Mutations at the interface of a nanobody and a phage tail protein

The target was a phage tail protein from Budviciaceae.

Target sequence: MPLQPHKSNEIRFSMKSLKEQLLTPTKSAVKKNILGADVFIRRLTAQELLDYDEQAERIRESGTAQQQSVHSVEFILNALVDADGNALPVGDLPSAMELLAVHDNPALVDALVEVQKHSVIKIEEAEKNS

Starting nanobody, numbered sequentially like the target: EVQLQASGGGFVQPGGSLRLSCAASGYIFFNSAMGWFRQAPGKEREFVSAIRRRSGDTTYYADSVKGRFTISRDNSKNTVYLQMNSLRAEDTATYYCAPAALGFFGESEKEYIYWGQGTQVTVSS

The two are predicted to dock like this:
């Protein structure tokens, strides 16, 4: 086998395809105070938002109030990341039931709305940069 | 900034009609529920109508406007409409539109995540 040029093999090996590049978005995290704690939140993907909305409607149609509350709080927990936008260790977060046990409904609604704003609308980025 | 431009208000006599529009820019309209609220001077903002993007575009109305108002949407223009018929003096208010947080469609303004400027509707003889 003839020796191949270093450049062409290294370039191919180290470069991601266009498909891989499009499927590897830049991680991001925004610092927020949520339920009294300074945390970092990410934006959920479009598929995650679609799945959440579909499941929320199913629970509204045929689920219990507890199921609805748990599902809502899970949105908050799913958005939490470390400062670099990476997943937090499993034991670093409370369960949805633990949060429901200590926070009142207005506080949970306020937190849910704040986290969803970040995923759905880019208002805060525009307000900061103007 | 997100722009939620409500328009179509004006002065109309009792029994008349108006059609309000709510256009959004820079916002993903596709899966958001949209609501109309109104506020008369000195009163709290109250729910009027909402529409959700699900199979069949589910609609909801406050009892005071059922049968007189019709909400609809045009997703290709990111626009929601409120057709108001048989208007009465008590319909006089500033009308606002807003997108709801996912999982909510309720009548509480706390469940809506962004508010634009409103449009004035005045019903008087």
């Amino acid at each position: 086998m003839p020796l191949q040029p270093h450049k062409s093999n290294e370039i191919r090996f180290s470069m991601k395809s266009l498909k891989e590049q499009l499927l590897t978005p830049t991680k991001s995290a925004v610092k927020k105070n949520i339920l009294g704690a300074d945390v970092f939140i990410r934006r959920l993907t479009a598929q995650e938002l679609l799945d959440y909305d579909e499941q929320a409607e199913r629970i509204r149609e045929s689920g219990t109030a507890q199921q609805q509350s748990v599902h809502s709080v899970e949105f908050i927990l799913n958005a939490l990341v470390d400062a670099d936008g990476n997943a937090l260790p499993v034991g670093d977060l409370p369960s949805a039931m633990e949060l429901l046990a200590v926070h009142d409904n207005p506080a949970l609604v306020d937190a849910l709305v704040e986290v969803q704003k970040h995923s759905v609308i880019k208002i805060e980025e525009a307000e900061k940069n103007s | 900034e997100v722009q939620l431009q409500a328009s179509g208000g004006g002065f109309v006599q009792p029994g008349g009609s108006l059609r309000l529009s709510c256009a959004a820019s820079g916002y993903i309209f596709f899966n958001s529920a949209m609501g109309w609220f109104r506020q008369a001077p000195g009163k709290e903002r109250e729910f009027v109508s909402a529409i959700r993007r699900r199979s069949g575009d589910t609609t909801y109305y406050a009892d005071s406007v059922k049968g007189r108002f019709t909400i609809s949407r045009d997703n290709s223009k990111n626009t929601v409409y409120l057709q108001m018929n048989s208007l009465r003096a008590e319909d006089t208010a500033t009308y606002y539109c807003a997108p709801a947080a996912l999982g909510f469609f309720g009548e509480s303004e706390k469940e809506y995540i962004y508010w634009g400027q409103g449009t004035q509707v005045t019903v008087s003889s």

All structures and binding outcomes came from prediction, and none was measured.

1. With Y27T+I113V, predicted binding went down. In the starting design, the first parent, Y27 of CDR1 lay against target V120, and I113 of CDR3 against target V113, V120 and I121. Both mutations shortened side chains on this hydrophobic patch, possibly leaving it less well covered. The mutant could not be placed reliably on the target and was not kept.

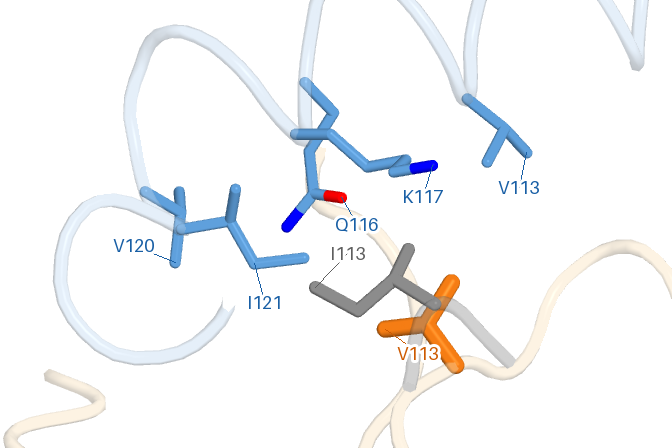
Binder I113V beside target V113, V120 and I121, with the old side chain in gray, the new one in orange and target residues in blue. Here and below, any dashes link polar atoms that lie close in one sampled model; the discussion ignores those that don't recur across predictions.

2. Under I113F, modelled binding was worse, and the parent was retained. An aromatic ring replaced the aliphatic side chain facing target V113, V120 and I121. Hydrophobicity alone was apparently insufficient here, although no dependable model of the complex showed how the ring fitted.

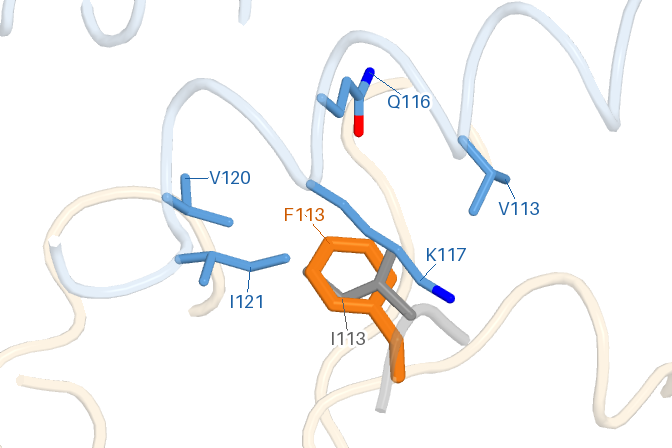
Binder I113F beside target V113, V120 and I121.

3. Y27W+L102N was predicted to be unfavorable and was discarded. In the parent, Y27 touched target V120, while L102 of CDR3 nestled among target L49, Y52, D53 and Q116, with a backbone hydrogen bond to Q116. Polar asparagine may have been costly to bury there, but the mutant's placement was uncertain, and the larger tryptophan could also have contributed.

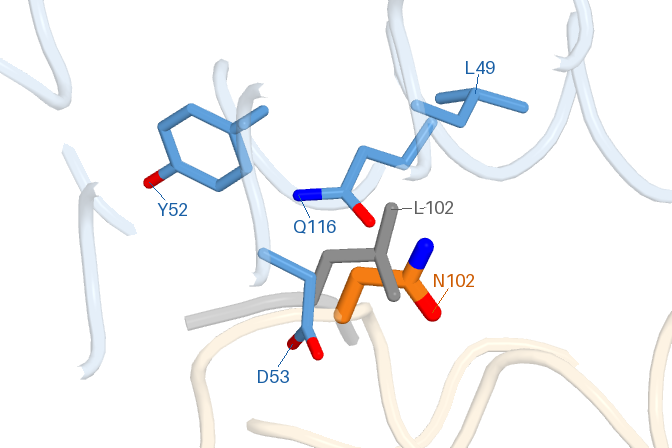
Binder L102N among target L49, Y52, D53 and Q116.

4. With R54K+I113L, predicted binding went up, and this mutant became the parent. In CDR2, R54 had formed a salt bridge with target D53; lysine paired with target E61 instead and stayed in contact with E57. Leucine at binder position 113 kept target V113 and V120, gave up I121 and reached Q116 and K117. Its branching may have suited this helix better, though neither mutation was tested alone.

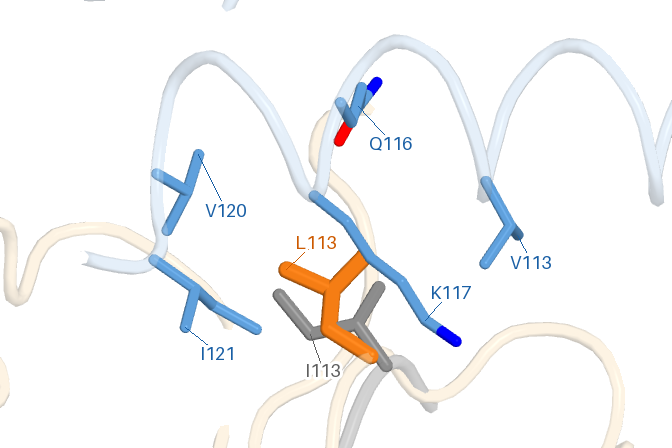
Binder I113L beside target V113, Q116, K117, V120 and I121.

5. Under R52A+L113S, computed binding was far worse, so the parent stood. R52 of CDR2 had formed a salt bridge with target E57 while lying near the like charge of target R60. Alanine could neither pair nor repel, and serine lacked the hydrophobic bulk that L113 had laid along the target helix. The losses probably outweighed any relief of repulsion, but no trustworthy binding arrangement emerged.

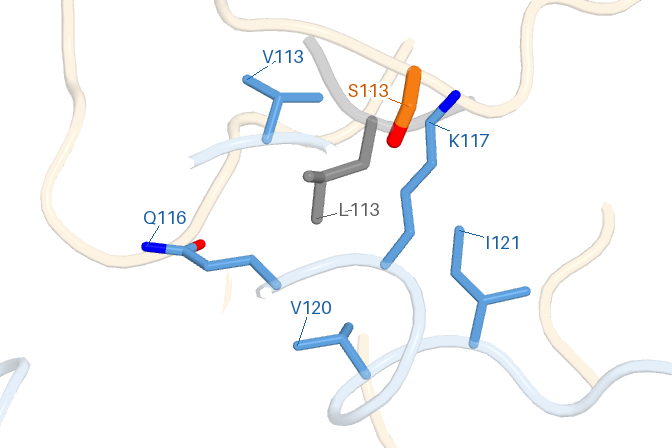
Binder L113S, laid onto the parent's pose, beside target V113, Q116, K117 and V120.

6. F29V+Y112W was strongly unfavorable in the prediction and was dropped. F29 of CDR1 had rested on target L49 and L50, whereas Y112 of CDR3 only grazed target V113. Valine may have been too short to cover the leucines, or tryptophan too large for its site; the mutant's position was too uncertain to tell.

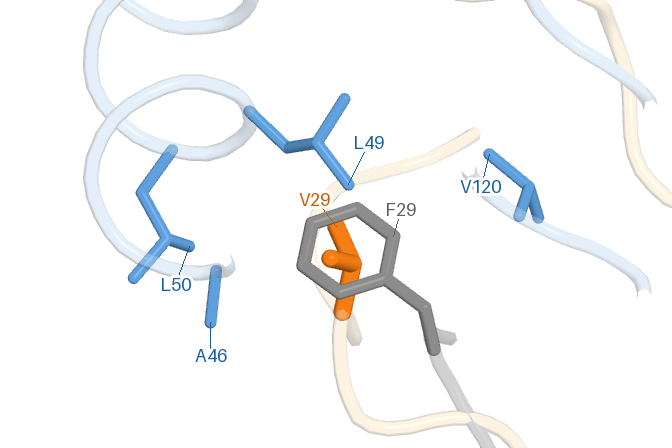
Binder F29V near target A46, L49 and L50.

7. With F29L+Y112A, predicted binding fell sharply, leaving the parent in place. Again the complex could not be modelled with confidence. A preference for an aromatic ring against target L49 and L50 would fit both F29 mutants, but both also replaced binder Y112, which may have supported CDR3 despite its marginal target contact.

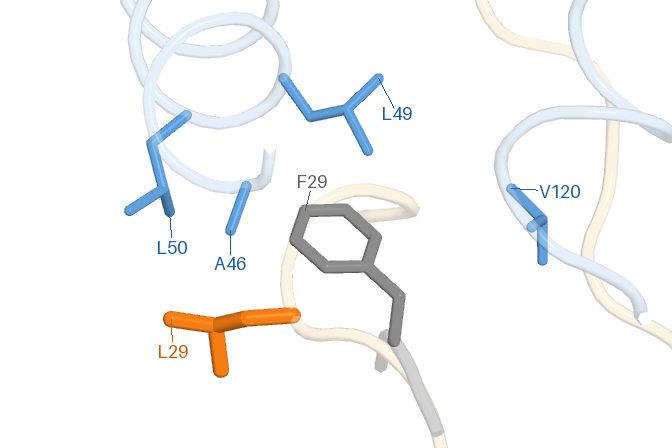
Binder F29L near target A46, L49 and L50.

8. Under L102I, modelled binding was better, and the mutation was carried forward. Isoleucine retained the contacts with target Y52, D53 and Q116, including the backbone hydrogen bond to Q116, but lost L49. Nearby in CDR3, F105 regained a contact with target R60 seen in the starting design. Branching close to the backbone may have steadied the loop, since the residue's own contacts did not explain the gain.

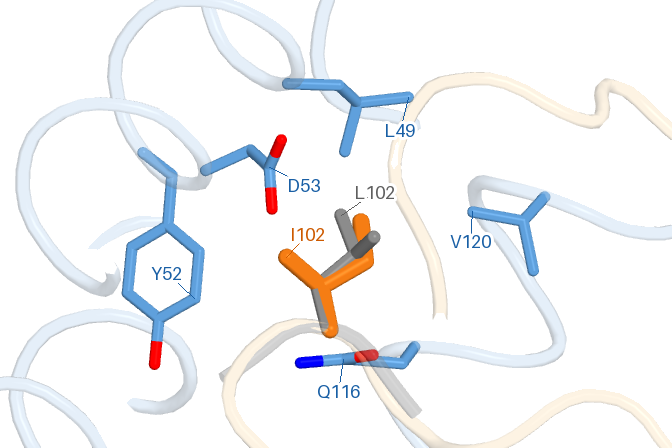
Binder L102I among target L49, Y52, D53 and Q116.

9. F104S+K110R, both in CDR3, was computed to be favorable and became the parent. F104 had leaned on target L112, whereas serine made no lasting contact. K110 had merely brushed target V109 and V113, whereas arginine lay against P106 and V109 and formed a salt bridge with target D110. Binder I102 also recovered target L49, and binder G103 gained a backbone hydrogen bond to target D53. Arginine's broad, charged head plausibly suited the acidic site, but removing the ring may equally have let the loop settle.

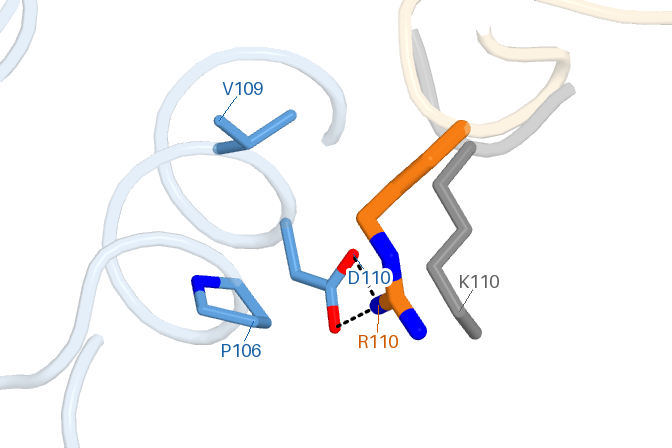
Binder K110R beside target P106, V109 and D110.

10. With R110Q+L113Y, expected binding dropped steeply, and neither mutation was kept. Neutral glutamine still touched target V109 but lost P106 and the salt bridge to D110. Tyrosine contacted only target V113, as leucine by then did in the parent, and framework residue V2 parted from target I121. The lost charge pair was a likely cause, though the bulkier tyrosine may have shared in it.

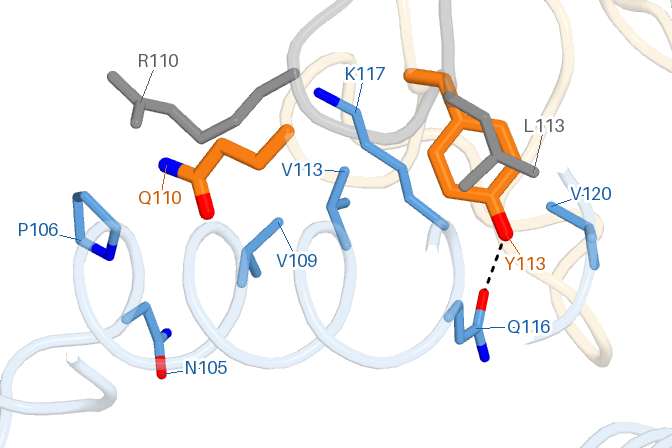
Binder R110Q+L113Y beside target P106, V109, V113 and K117.

11. Under I102P, predicted binding was far worse, and isoleucine was retained. Proline kept target L49 and Q116, backbone hydrogen bond included, but exchanged Y52 and D53 for F75 and V120. Binder R110 lost both target P106 and its salt bridge to D110. New contacts, including a salt bridge from binder E107 to target R60, did not compensate. Proline's constrained backbone probably reshaped CDR3 well beyond the mutated site.

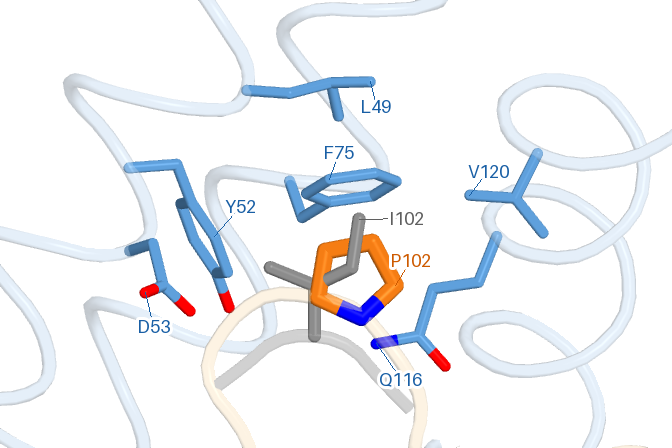
Binder I102P among target L49, Y52, D53, F75, Q116 and V120.

12. F105G had essentially no effect on predicted binding and was not adopted. The ring had rested against target R60, which glycine scarcely reached. However, binder R52 moved against R60 and binder G103 formed a backbone hydrogen bond to it, while binder Y114 lost target I121. The ring thus seemed dispensable, perhaps because other residues took over its partner.

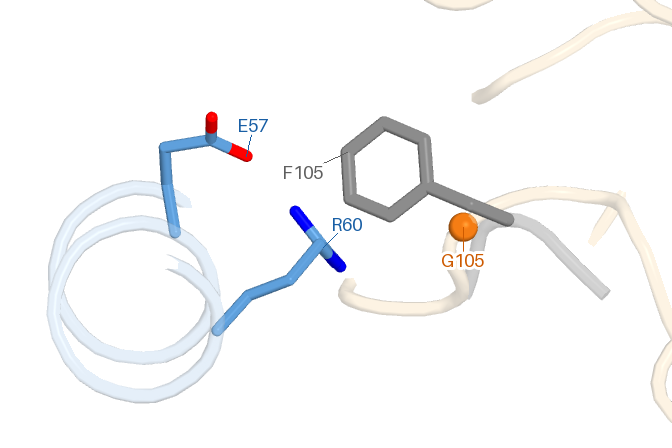
Binder F105G near target E57 and R60.

13. With N31W+G103S, computed binding declined greatly, and the mutant was set aside. N31 of CDR1 had lightly touched target D53, whereas tryptophan met V120 in a shifted binding orientation. The backbone hydrogen bond at binder position 103 switched from target D53 to R60. Added bulk at either site, or the loss of glycine's flexibility, could have displaced the nanobody.

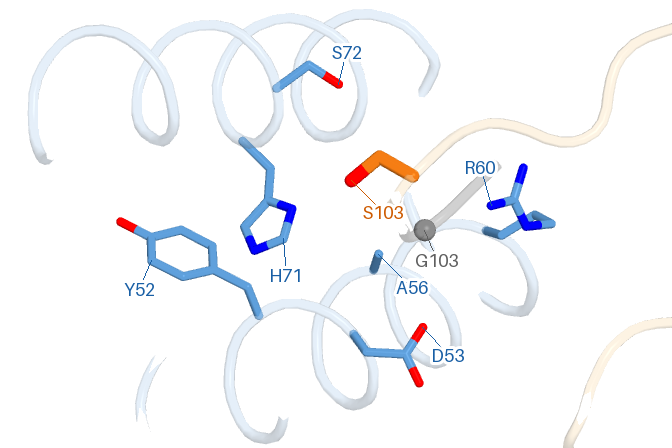
Binder G103S near target Y52, D53, A56 and R60.

14. Under F105E+L113F, modelled binding was worse, so the parent remained. Despite its complementary charge, glutamate only skimmed target R60, where the ring had rested. Phenylalanine at binder position 113 reached beyond target V113 to K117, V120 and I121, but the nanobody shifted, and its N31 replaced G103 in hydrogen bonding to target D53. The broader contact may have come at the expense of overall fit, consistent with I113F earlier, although F105E could also have mattered.

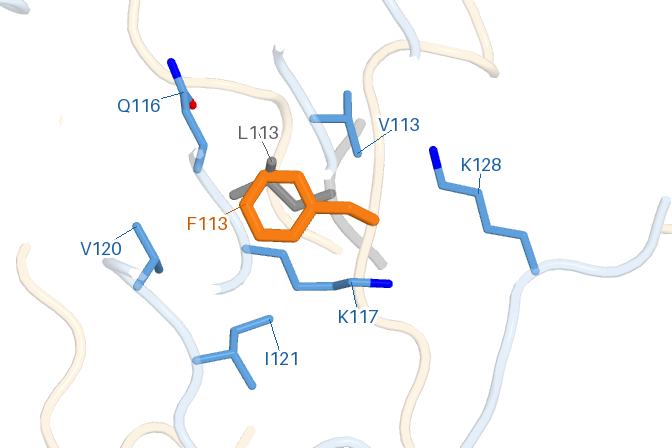
Binder L113F beside target V113, K117, V120 and I121.

15. E111R+Y112G was predicted to be highly unfavorable and was rejected. Both CDR3 residues had made only glancing contacts. Arginine now lay on target V109 and V113 and formed a salt bridge with D110, while glycine stayed at the margin of V113. The nanobody moved: its F29 gained target A46 and its F30 gained Y52 and Q116, but its V2 lost I121 and its I102 lost L49 and D53. Removing Y112 may have loosened the loop, or R111 may have drawn it out of position.

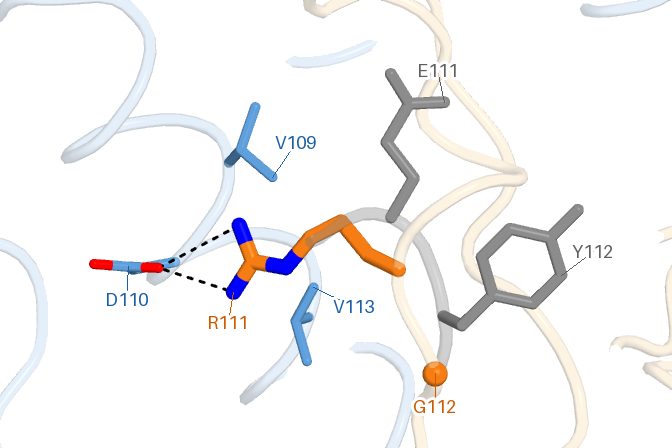
Binder E111R+Y112G beside target V109, D110 and V113.

The best design overall carried R54K+L102I+F104S+K110R+I113L. It was predicted to bind far better than the starting nanobody, with moderate confidence in the modelled interface.

Final sequence: EVQLQASGGGFVQPGGSLRLSCAASGYIFFNSAMGWFRQAPGKEREFVSAIRRKSGDTTYYADSVKGRFTISRDNSKNTVYLQMNSLRAEDTATYYCAPAAIGSFGESEREYLYWGQGTQVTVSS

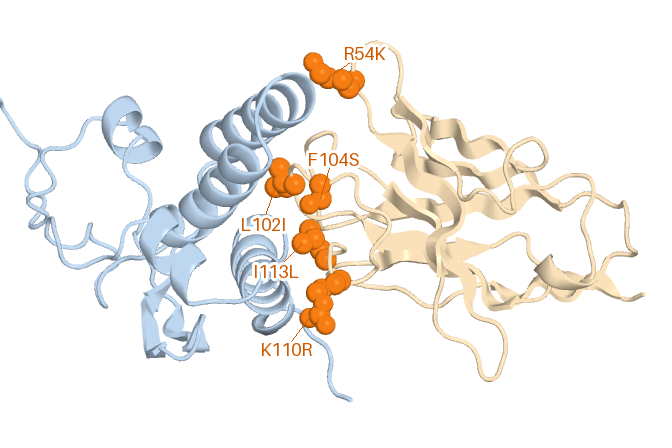
The final complex, with the target in pale blue, the binder in pale orange and the side chains that differ from the start as orange spheres.

The predictions favored an interface carried mainly by CDR3. At binder position 102 they favored isoleucine, set among target L49, Y52, D53 and Q116, followed by G103 with its backbone bonded to D53. They favored arginine at 110, against target P106, V109 and D110, and aliphatic leucine at 113, against target V113, although each arrived with a second mutation. Basic CDR2 residues complemented the acidic surface, R52 pairing with target D53 and K54 touching E57, while binder V2 and Y114 covered target I121. The rings at binder positions 104 and 105 appeared unnecessary.

The predictions most directly disfavored proline at 102 and phenylalanine at 113. Double mutants argued more tentatively against asparagine at 102, smaller residues or tyrosine at 113, loss of charge at 52 or 110, added bulk at 31 or 103, and replacement of Y27, F29 or Y112. New contacts that came with a displaced nanobody consistently accompanied weaker predicted binding.